Editing a minibinder against a DUF1902 domain-containing protein

The target is a DUF1902 domain-containing protein from Cyanophyceae.

Target sequence: MIKSYSIEAFWDAESGVWVATSEDVPGLATEAETLDTLNNKLRQMIPELLILNGIVAEDYTGSIAIELTTHRQEIIEIVS

Starting binder sequence: SRRLSRRRREVLEELARQDDEKSRKALGIAAMSVVAENPEGYAALERAHEAAVSKPIREIARDLLEFVRENAELFSEEELELLEDLFETVIEAQ

Predicted complex (target, then binder):
């Protein structure tokens, strides 16, 4: 059984980046201009944070899953 | 310049309030994410963090801020702006 962790990414239009945080992964704070780059950072950071927080054992050799939910608001003008 | 998003700032401020062993290490993980695609900067920043990690978190942030300013050639201008903002957020946290 693979444990799943929820990650939320919010688009910050002022900065032009996706910002990822998670209540399941304490201390997660990262950002990237694209979701592909964000995912690469998440793959590196999340295992380290889970082990640091004692949520996953240091000698764990299995898999984990992440569920990434993205949030982006965009204002679209209707032009006649 | 570059400013960290509000959500990222809130996480950093919480790390500063907790200031325990886990939060001090988590600061390093957050900082390394800025230089994730810069192997030379990553390795240097990682060593600087490990040298400072036993200190209170604000002192770690001050040491790392000084380090990146003194070794600016290892980082892009964008990386420096983000790292400085990150460390200053921790230093100034309430």
């Amino acid at each position: 059984m693979i444990k799943s962790y929820s990650i939320e990414a919010f688009w910050d239009a002022e900065s032009g980046v996706w910002v990822a945080t998670s209540e399941d992964v304490p201390g997660l704070a990262t950002e990237a201009e694209t979701l592909d780059t964000l995912n690469n950072k998440l793959r590196q950071m999340i295992p380290e944070l889970l082990i640091l927080n004692g949520i996953v054992a240091e000698d764990y050799t299995g898999s984990i899953a992440i569920e990434l939910t993205t949030h982006r608001q965009e204002i679209i003008e209707i032009v006649s | 310049s570059r400013r960290l998003s509000r959500r990222r700032r809130e996480v950093l401020e919480e790390l500063a309030r907790q200031d325990d062993e886990k939060s001090r290490k988590a600061l390093g993980i957050a900082a390394m994410s800025v230089v994730a695609e810069n192997p030379e900067g990553y390795a240097a920043l990682e060593r600087a963090h490990e040298a400072a990690v036993s200190k209170p978190i604000r002192e770690i942030a001050r040491d790392l801020l000084e380090f990146v300013r003194e070794n600016a050639e290892l980082f892009s201008e964008e990386e420096l702006e983000l790292l400085e903002d990150l460390f200053e957020t921790v230093i100034e946290a309430q």

Every binding verdict here is computed from a predicted structure, and neither the verdicts nor the structures are measured.

How does p.Lys22Arg alter the way the binder recognises the target? Lys22, in the binder's second helix, rests against target Asn53. Predicted recognition is essentially unchanged. Arginine touches the same residue, probably because one long, positive side chain can stand in for another. The starting sequence remains the working design, on which the next edit is made.

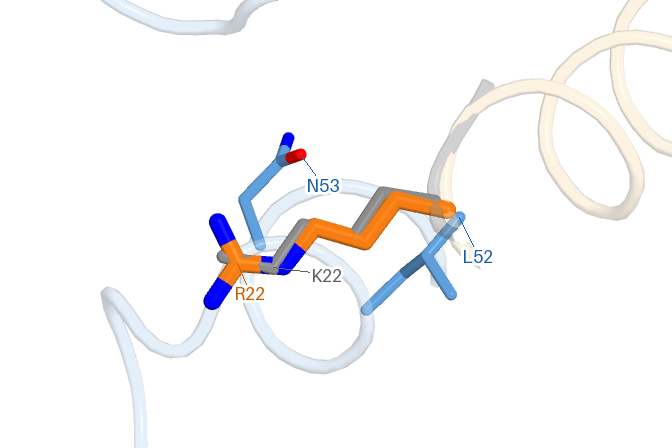
The p.Lys22Arg edit, with the old side chain in gray, the new one in orange, and target Leu52 and Asn53 in blue. Only one of the repeated predictions is pictured each time, with dashes for its possible hydrogen bonds; the discussion ignores those that don't recur across predictions.

What is the call on p.Glu78Asp: keep, cut, or indifferent? Glu78, in the binder's fifth helix, lies near the similarly negative target Glu33. Indifferent; predicted binding is flat, and the edit is set aside. The shorter aspartate has no consistent target contact, while binder Lys22 picks up target Leu52. The nearby like charges apparently cost little.

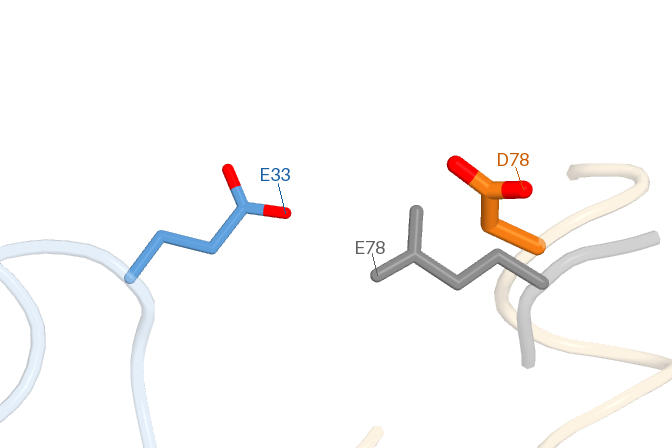
The p.Glu78Asp edit beside target Glu33.

Would you expect p.Ile29Tyr to destabilise the complex? Ile29, in the binder's second helix, nestles against Met45, Glu48 and Leu49 of a target helix. Yes, the complex is predicted to be less stable, so isoleucine stays. The variant cannot be placed reliably on the target. A large ring with a polar tip may fit this mostly greasy patch poorly.

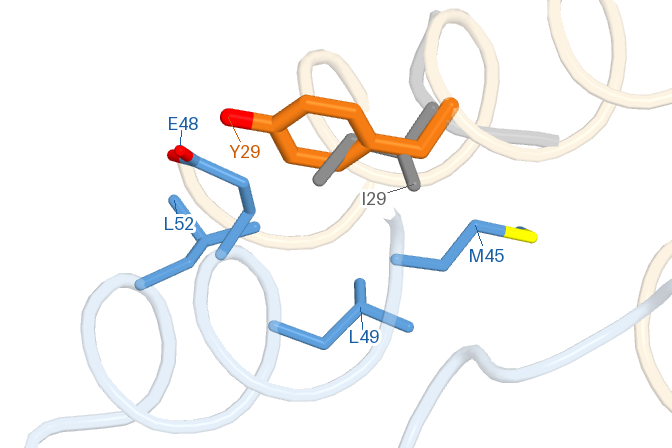
The p.Ile29Tyr edit with target Met45, Glu48, Leu49 and Leu52.

True or false: p.Ala30Glu would outperform the working design? Ala30, in the binder's second helix, only grazes target Ala29 and Met45. False, the two are predicted to tie, and alanine stays. Glutamate leans on target Ala29, binder Glu37 gains a hydrogen bond to target Asn40, and binder Lys22 loses its contact with target Asn53. There seems to be room here for a longer side chain.

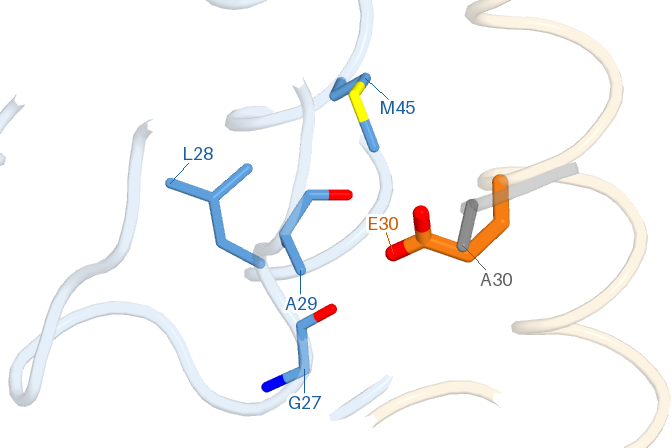
The p.Ala30Glu edit with target Gly27, Leu28, Ala29 and Met45.

Does p.Ser33Gln make this binder stickier? Ser33, in its second helix, hydrogen-bonds to target Thr30, shares a backbone hydrogen bond with target Lys41 and touches target Met45. No, it is predicted to be far less sticky, and serine stays. No dependable bound arrangement emerges. Serine probably makes its bonds in a space too tight for glutamine.

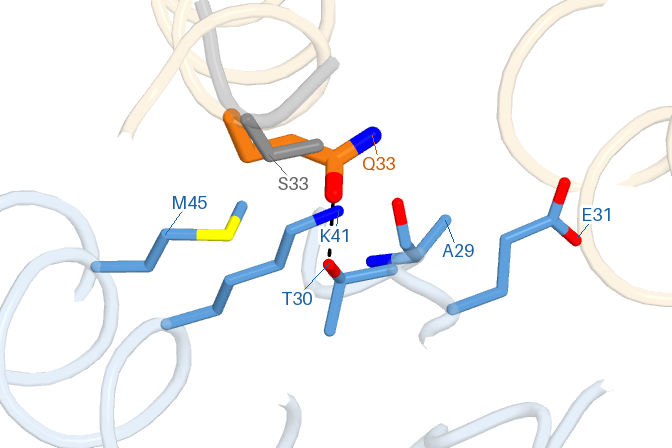
The p.Ser33Gln edit with target Thr30, Lys41 and Met45 among its surroundings.

How do p.Val11Phe and p.Ala30Arg together alter recognition? Val11, in the binder's first helix, lies against target Gly27 and Ala29, while binder Ala30 skims target Ala29 and Met45. Predicted recognition worsens greatly, and both edits are dropped. The variant's position is too uncertain for contacts to be read. Two bulky replacements may crowd the same stretch of target, but neither can be blamed individually.

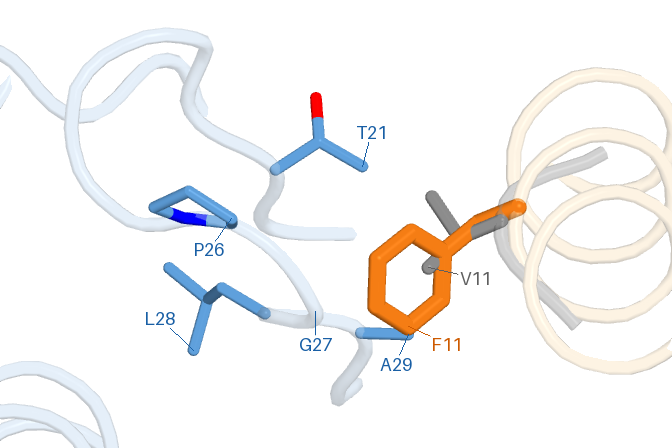
The p.Val11Phe edit, with the variant laid onto the earlier design's pose, near target Thr21, Gly27 and Ala29.

Keep, cut, or indifferent on p.Ile29Ala with p.Glu50Lys? Binder Ile29 touches target Met45, Glu48 and Leu49, whereas Glu50, in the binder's third helix, has no lasting target contact. Cut; predicted binding worsens. The model gives no trustworthy placement. Losing isoleucine's hydrophobic surface is a plausible cause, although the charge reversal could also contribute.

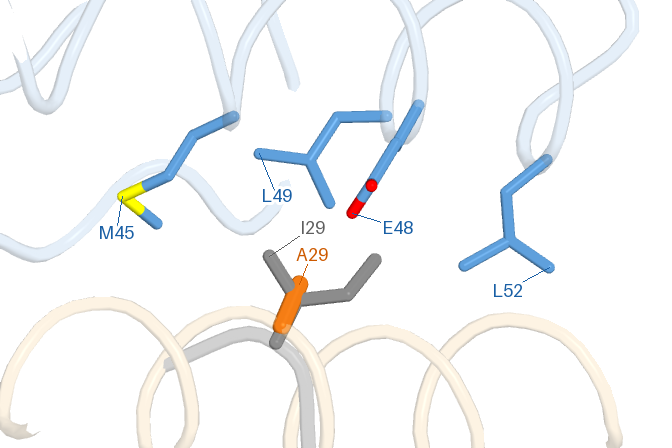
The p.Ile29Ala edit with target Met45, Glu48, Leu49 and Leu52.

Would you expect p.Arg7Lys with p.Ala30Ile to destabilise the complex? Arg7, in the binder's first helix, rests on target Phe10 and Val19, and binder Ala30 just reaches target Ala29 and Met45. No, the complex is predicted to be more stable, and both edits enter the working design.

Lys7 retains target Phe10, and Ile30 settles against target Ala29. Binder Arg8 loses its hydrogen bond to the backbone of target Ala29 and its contact with target Thr30, while binder Lys22 eases off target Asn53. Added hydrophobic surface at binder position 30 may help, but the contacts do not clearly explain the gain, and neither edit can claim it alone.

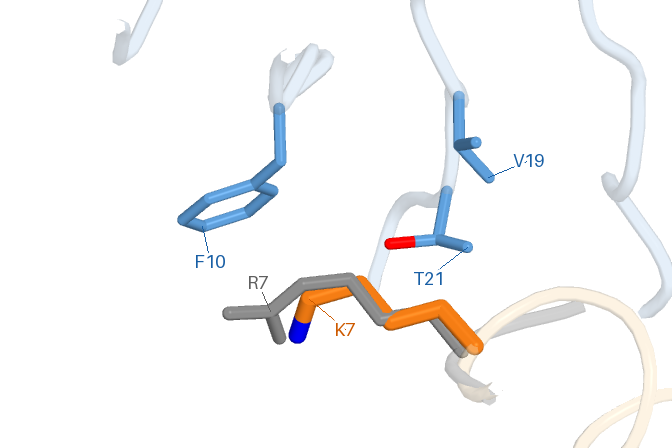
The p.Arg7Lys edit with target Phe10, Val19 and Thr21.

True or false: p.Arg3Gln with p.Ile29Phe would outperform the working design? Arg3, in the binder's opening loop, brushes target Ser15, and binder Ile29 sits on target Met45, Glu48 and Leu49. False, the variant is predicted to underperform and is discarded. Gln3 finds no regular partner. Phe29 touches target Glu48, Leu49 and Leu52 but loses Met45, and binder Lys22 gains target Leu52. A poorly seated ring would agree with the tyrosine result, though the loop edit may matter too.

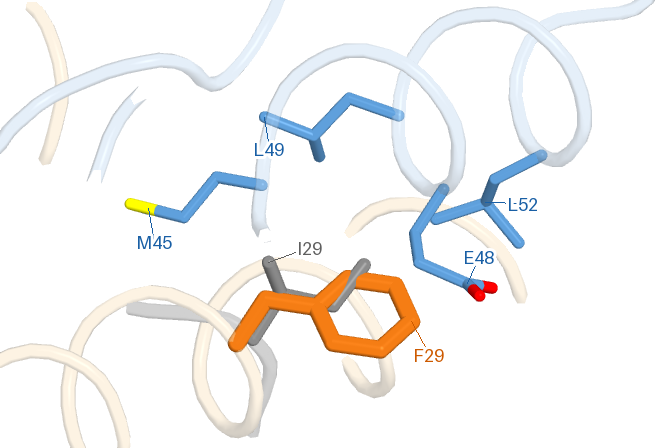
The p.Ile29Phe edit with target Met45, Glu48, Leu49 and Leu52.

Do p.Lys22Gln and p.Ile29Tyr make the binder stickier? Binder Lys22 now only grazes target Leu52 and Asn53, while binder Ile29 covers target Met45, Glu48 and Leu49. No, the variant is predicted to be much less sticky, so neither edit is kept. It has no reliable docked position. Tyrosine is the likelier cause, since it is unfavorable alone in the starting design.

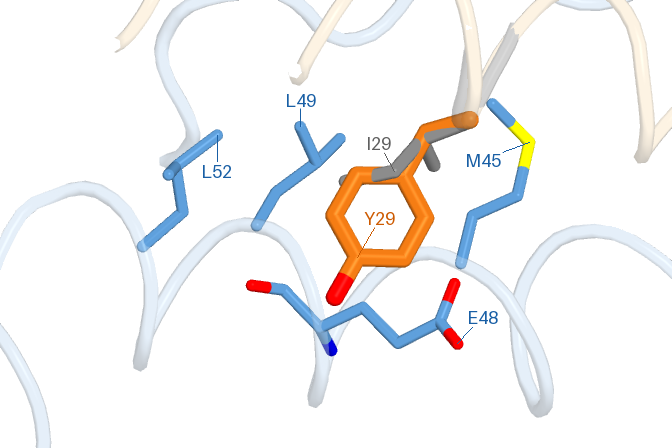
The p.Ile29Tyr edit, with the variant laid onto the earlier design's pose, beside target Met45, Glu48, Leu49 and Leu52.

How does p.Val11Trp alter recognition? Binder Val11 meets target Gly27 and Ala29. Predicted recognition worsens, and valine stays. Tryptophan touches the same pair, but binder Lys7 loses target Phe10 and binder Ser33 loses its hydrogen bond to target Thr30. Binder Arg2 gains a salt bridge with target Glu33, and binder Ser5 a backbone hydrogen bond with target Glu31. The large ring may shift the binder at a cost these new bonds do not repay.

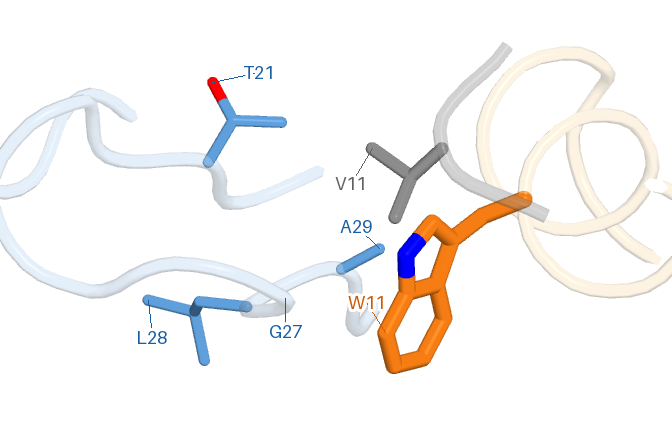
The p.Val11Trp edit with target Thr21, Gly27, Leu28 and Ala29.

What is the call on p.Ala26Thr: keep, cut, or indifferent? Ala26, in the binder's second helix, makes only glancing contact with target Leu49 and Leu52. Keep; predicted binding improves, and Thr26 joins the working design.

Threonine reaches target Gly27, perhaps filling a small gap. Binder Ser5 gains a backbone hydrogen bond with target Glu31, binder Glu37 hydrogen-bonds to target Asn40, and binder Lys22 meets target Leu52. Binder Lys7 and Val11 give up target Phe10 and Gly27, respectively, so the benefit may involve a wider resettling.

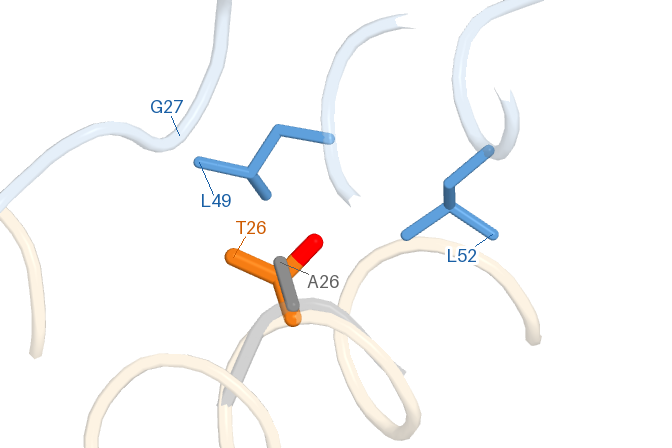
The p.Ala26Thr edit with target Gly27, Leu49 and Leu52.

Would you expect p.Glu37Trp to destabilise the complex? Glu37, in the loop after the binder's second helix, hydrogen-bonds to target Asn40. Yes, predicted stability falls, so glutamate stays. Tryptophan lies against target Asn40 and Lys41 without that bond. Binder Val11 and Thr26 gain target Gly27 and Leu49, respectively, but binder Ser5 loses its bond to target Glu31 and binder Tyr42 comes off target Gln44. Bulk seems a poor trade for hydrogen bonding at this polar spot.

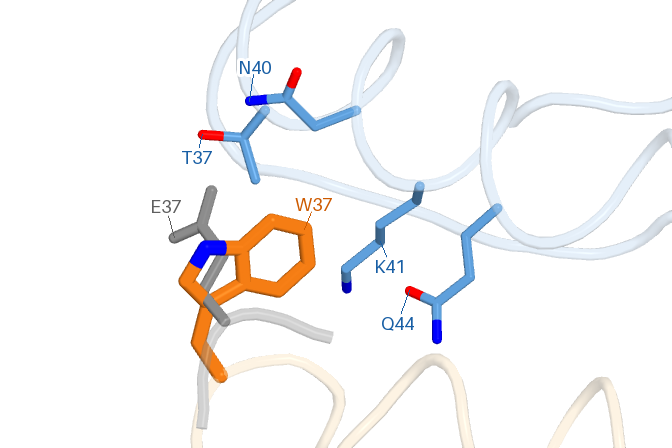
The p.Glu37Trp edit with target Thr37, Asn40, Lys41 and Gln44.

True or false: p.Arg3Lys would outperform the working design? Binder Arg3 lightly brushes target Ser15 and Glu31. False, the prediction is a tie, and arginine stays. Lysine keeps the same charge and the same faint contacts, which probably contribute little either way.

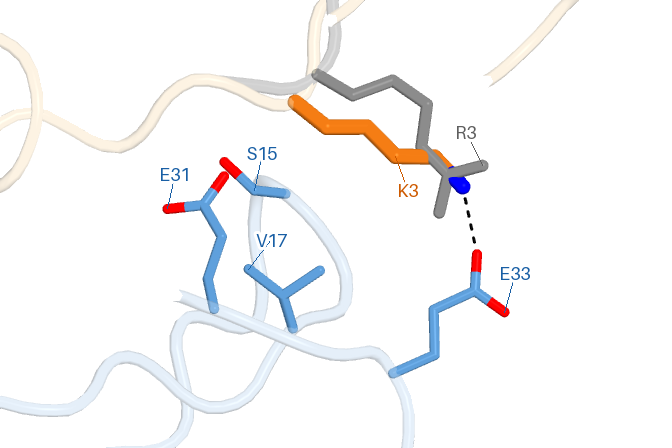
The p.Arg3Lys edit with target Ser15, Val17, Glu31 and Glu33.

Do p.Ile29Arg and p.Ile30Ala make the binder stickier? Binder Ile29 presses on target Met45, Glu48 and Leu49, while binder Ile30 now only skims target Gly27, Ala29 and Met45. No, predicted stickiness drops sharply, and both isoleucines stay. No convincing bound structure emerges. Placing a charge on a greasy patch while trimming the neighbouring side chain could undermine the packing, though the two effects cannot be separated.

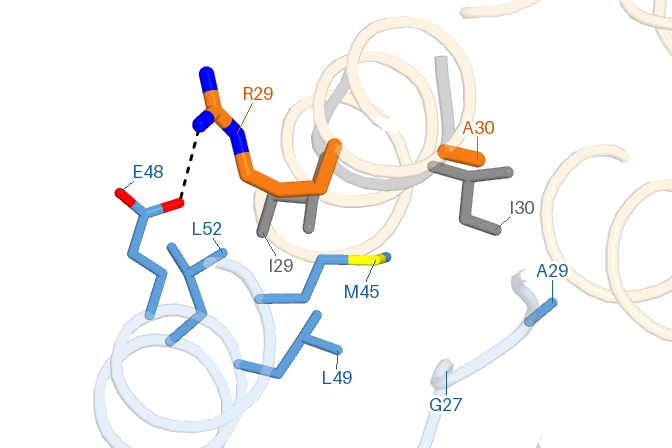
The p.Ile29Arg and p.Ile30Ala edits with target Gly27, Ala29, Met45, Glu48, Leu49 and Leu52.

How does p.Lys22Arg alter recognition in the present working design? Here binder Lys22 leans on target Leu52. Predicted recognition is about the same, and lysine stays. Arginine touches both target Leu52 and Asn53, so its extra reach appears to count for little.

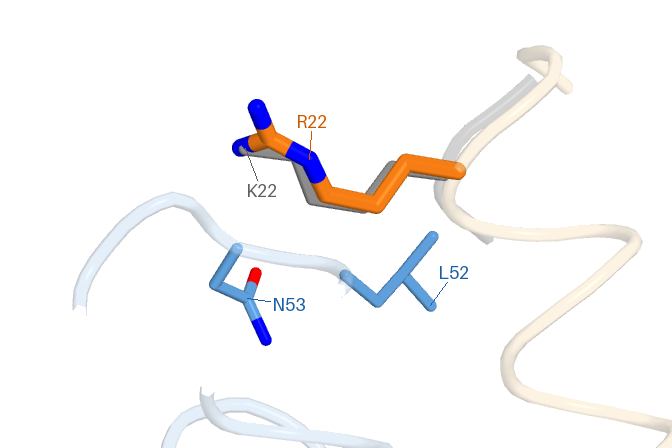
The p.Lys22Arg edit with target Leu52 and Asn53.

Keep, cut, or indifferent on p.Arg8Val? Arg8, in the binder's first helix, lies along target Ala29, Thr30 and Glu31 and forms a salt bridge with that glutamate. Keep; predicted binding improves greatly, and Val8 enters the working design.

Valine touches the same three residues without the salt bridge. Binder Lys7 gains target Val19, and binder Glu37 loses its hydrogen bond to target Asn40. A compact hydrophobic side chain may seat the helix more comfortably against the target strand. Arginine is costly to immobilise and strip of water, and its salt bridge may not have covered that cost.

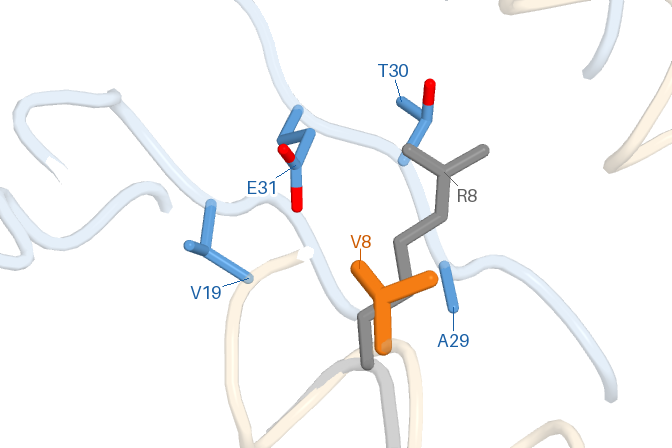
The p.Arg8Val edit with target Val19, Ala29, Thr30 and Glu31.

Would you expect p.Lys22Gln to destabilise the complex? Binder Lys22 now touches target Leu52 and Asn53 and hydrogen-bonds to the latter. No, predicted stability stays about the same, and lysine is retained. Glutamine preserves the contact with target Leu52 and the hydrogen bond, suggesting that a positive charge is unnecessary here.

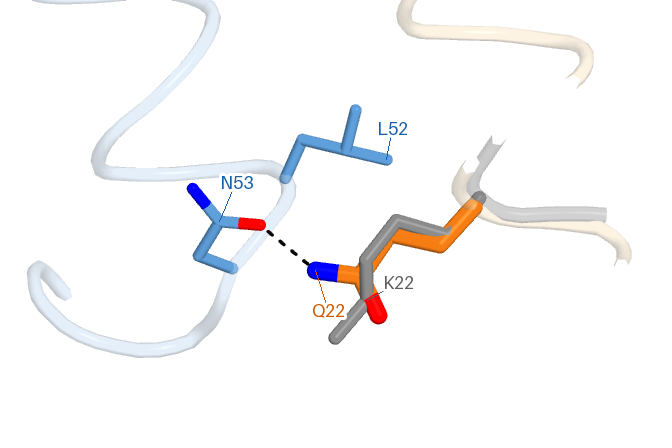
The p.Lys22Gln edit with target Leu52 and Asn53.

Which design comes out best overall? It carries p.Arg7Lys, p.Arg8Val, p.Ala26Thr and p.Ala30Ile. Its interface is modelled with confidence, and it is predicted to bind far better than the starting design.

Final binder sequence: SRRLSRKVREVLEELARQDDEKSRKTLGIIAMSVVAENPEGYAALERAHEAAVSKPIREIARDLLEFVRENAELFSEEELELLEDLFETVIEAQ

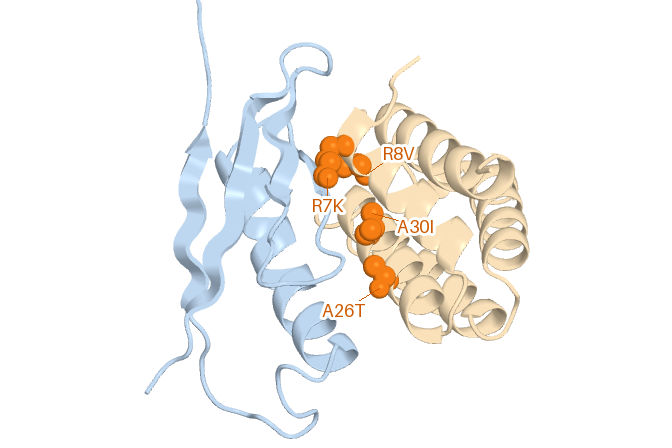
The whole final complex, with the target in pale blue, the binder in pale orange, and side chains that differ from the start as orange spheres.

What does this target want from a binder? Along the binder's first helix, the predictions favor compact hydrophobic side chains: Val8 against target Ala29, Thr30 and Glu31, and Val11 against target Ala29. Target Glu31 still finds polar partners, in a salt bridge with binder Arg2 and hydrogen bonds with binder Ser5. Binder Lys7, which lies on target Val19 and Thr21, is supported only as a pair with binder Ile30.

Along the binder's second helix, the predictions favor a modestly sized Thr26 against target Gly27, a branched hydrophobic Ile29 on target Met45, Glu48 and Leu49, and a small, polar Ser33 bonding to target Thr30 and Lys41. Binder position 22 accepts lysine, arginine or glutamine, and conservative edits at binder positions 3 and 78 change little.

The predictions argue against arginine at binder position 8, large aromatic rings at 11, glutamine at 33 and tryptophan at 37. Every variant that replaces binder Ile29 also fares worse, although most carry a second edit. Overall, they favor a close fit of small and medium side chains at the centre of the interface, even at the price of a salt bridge.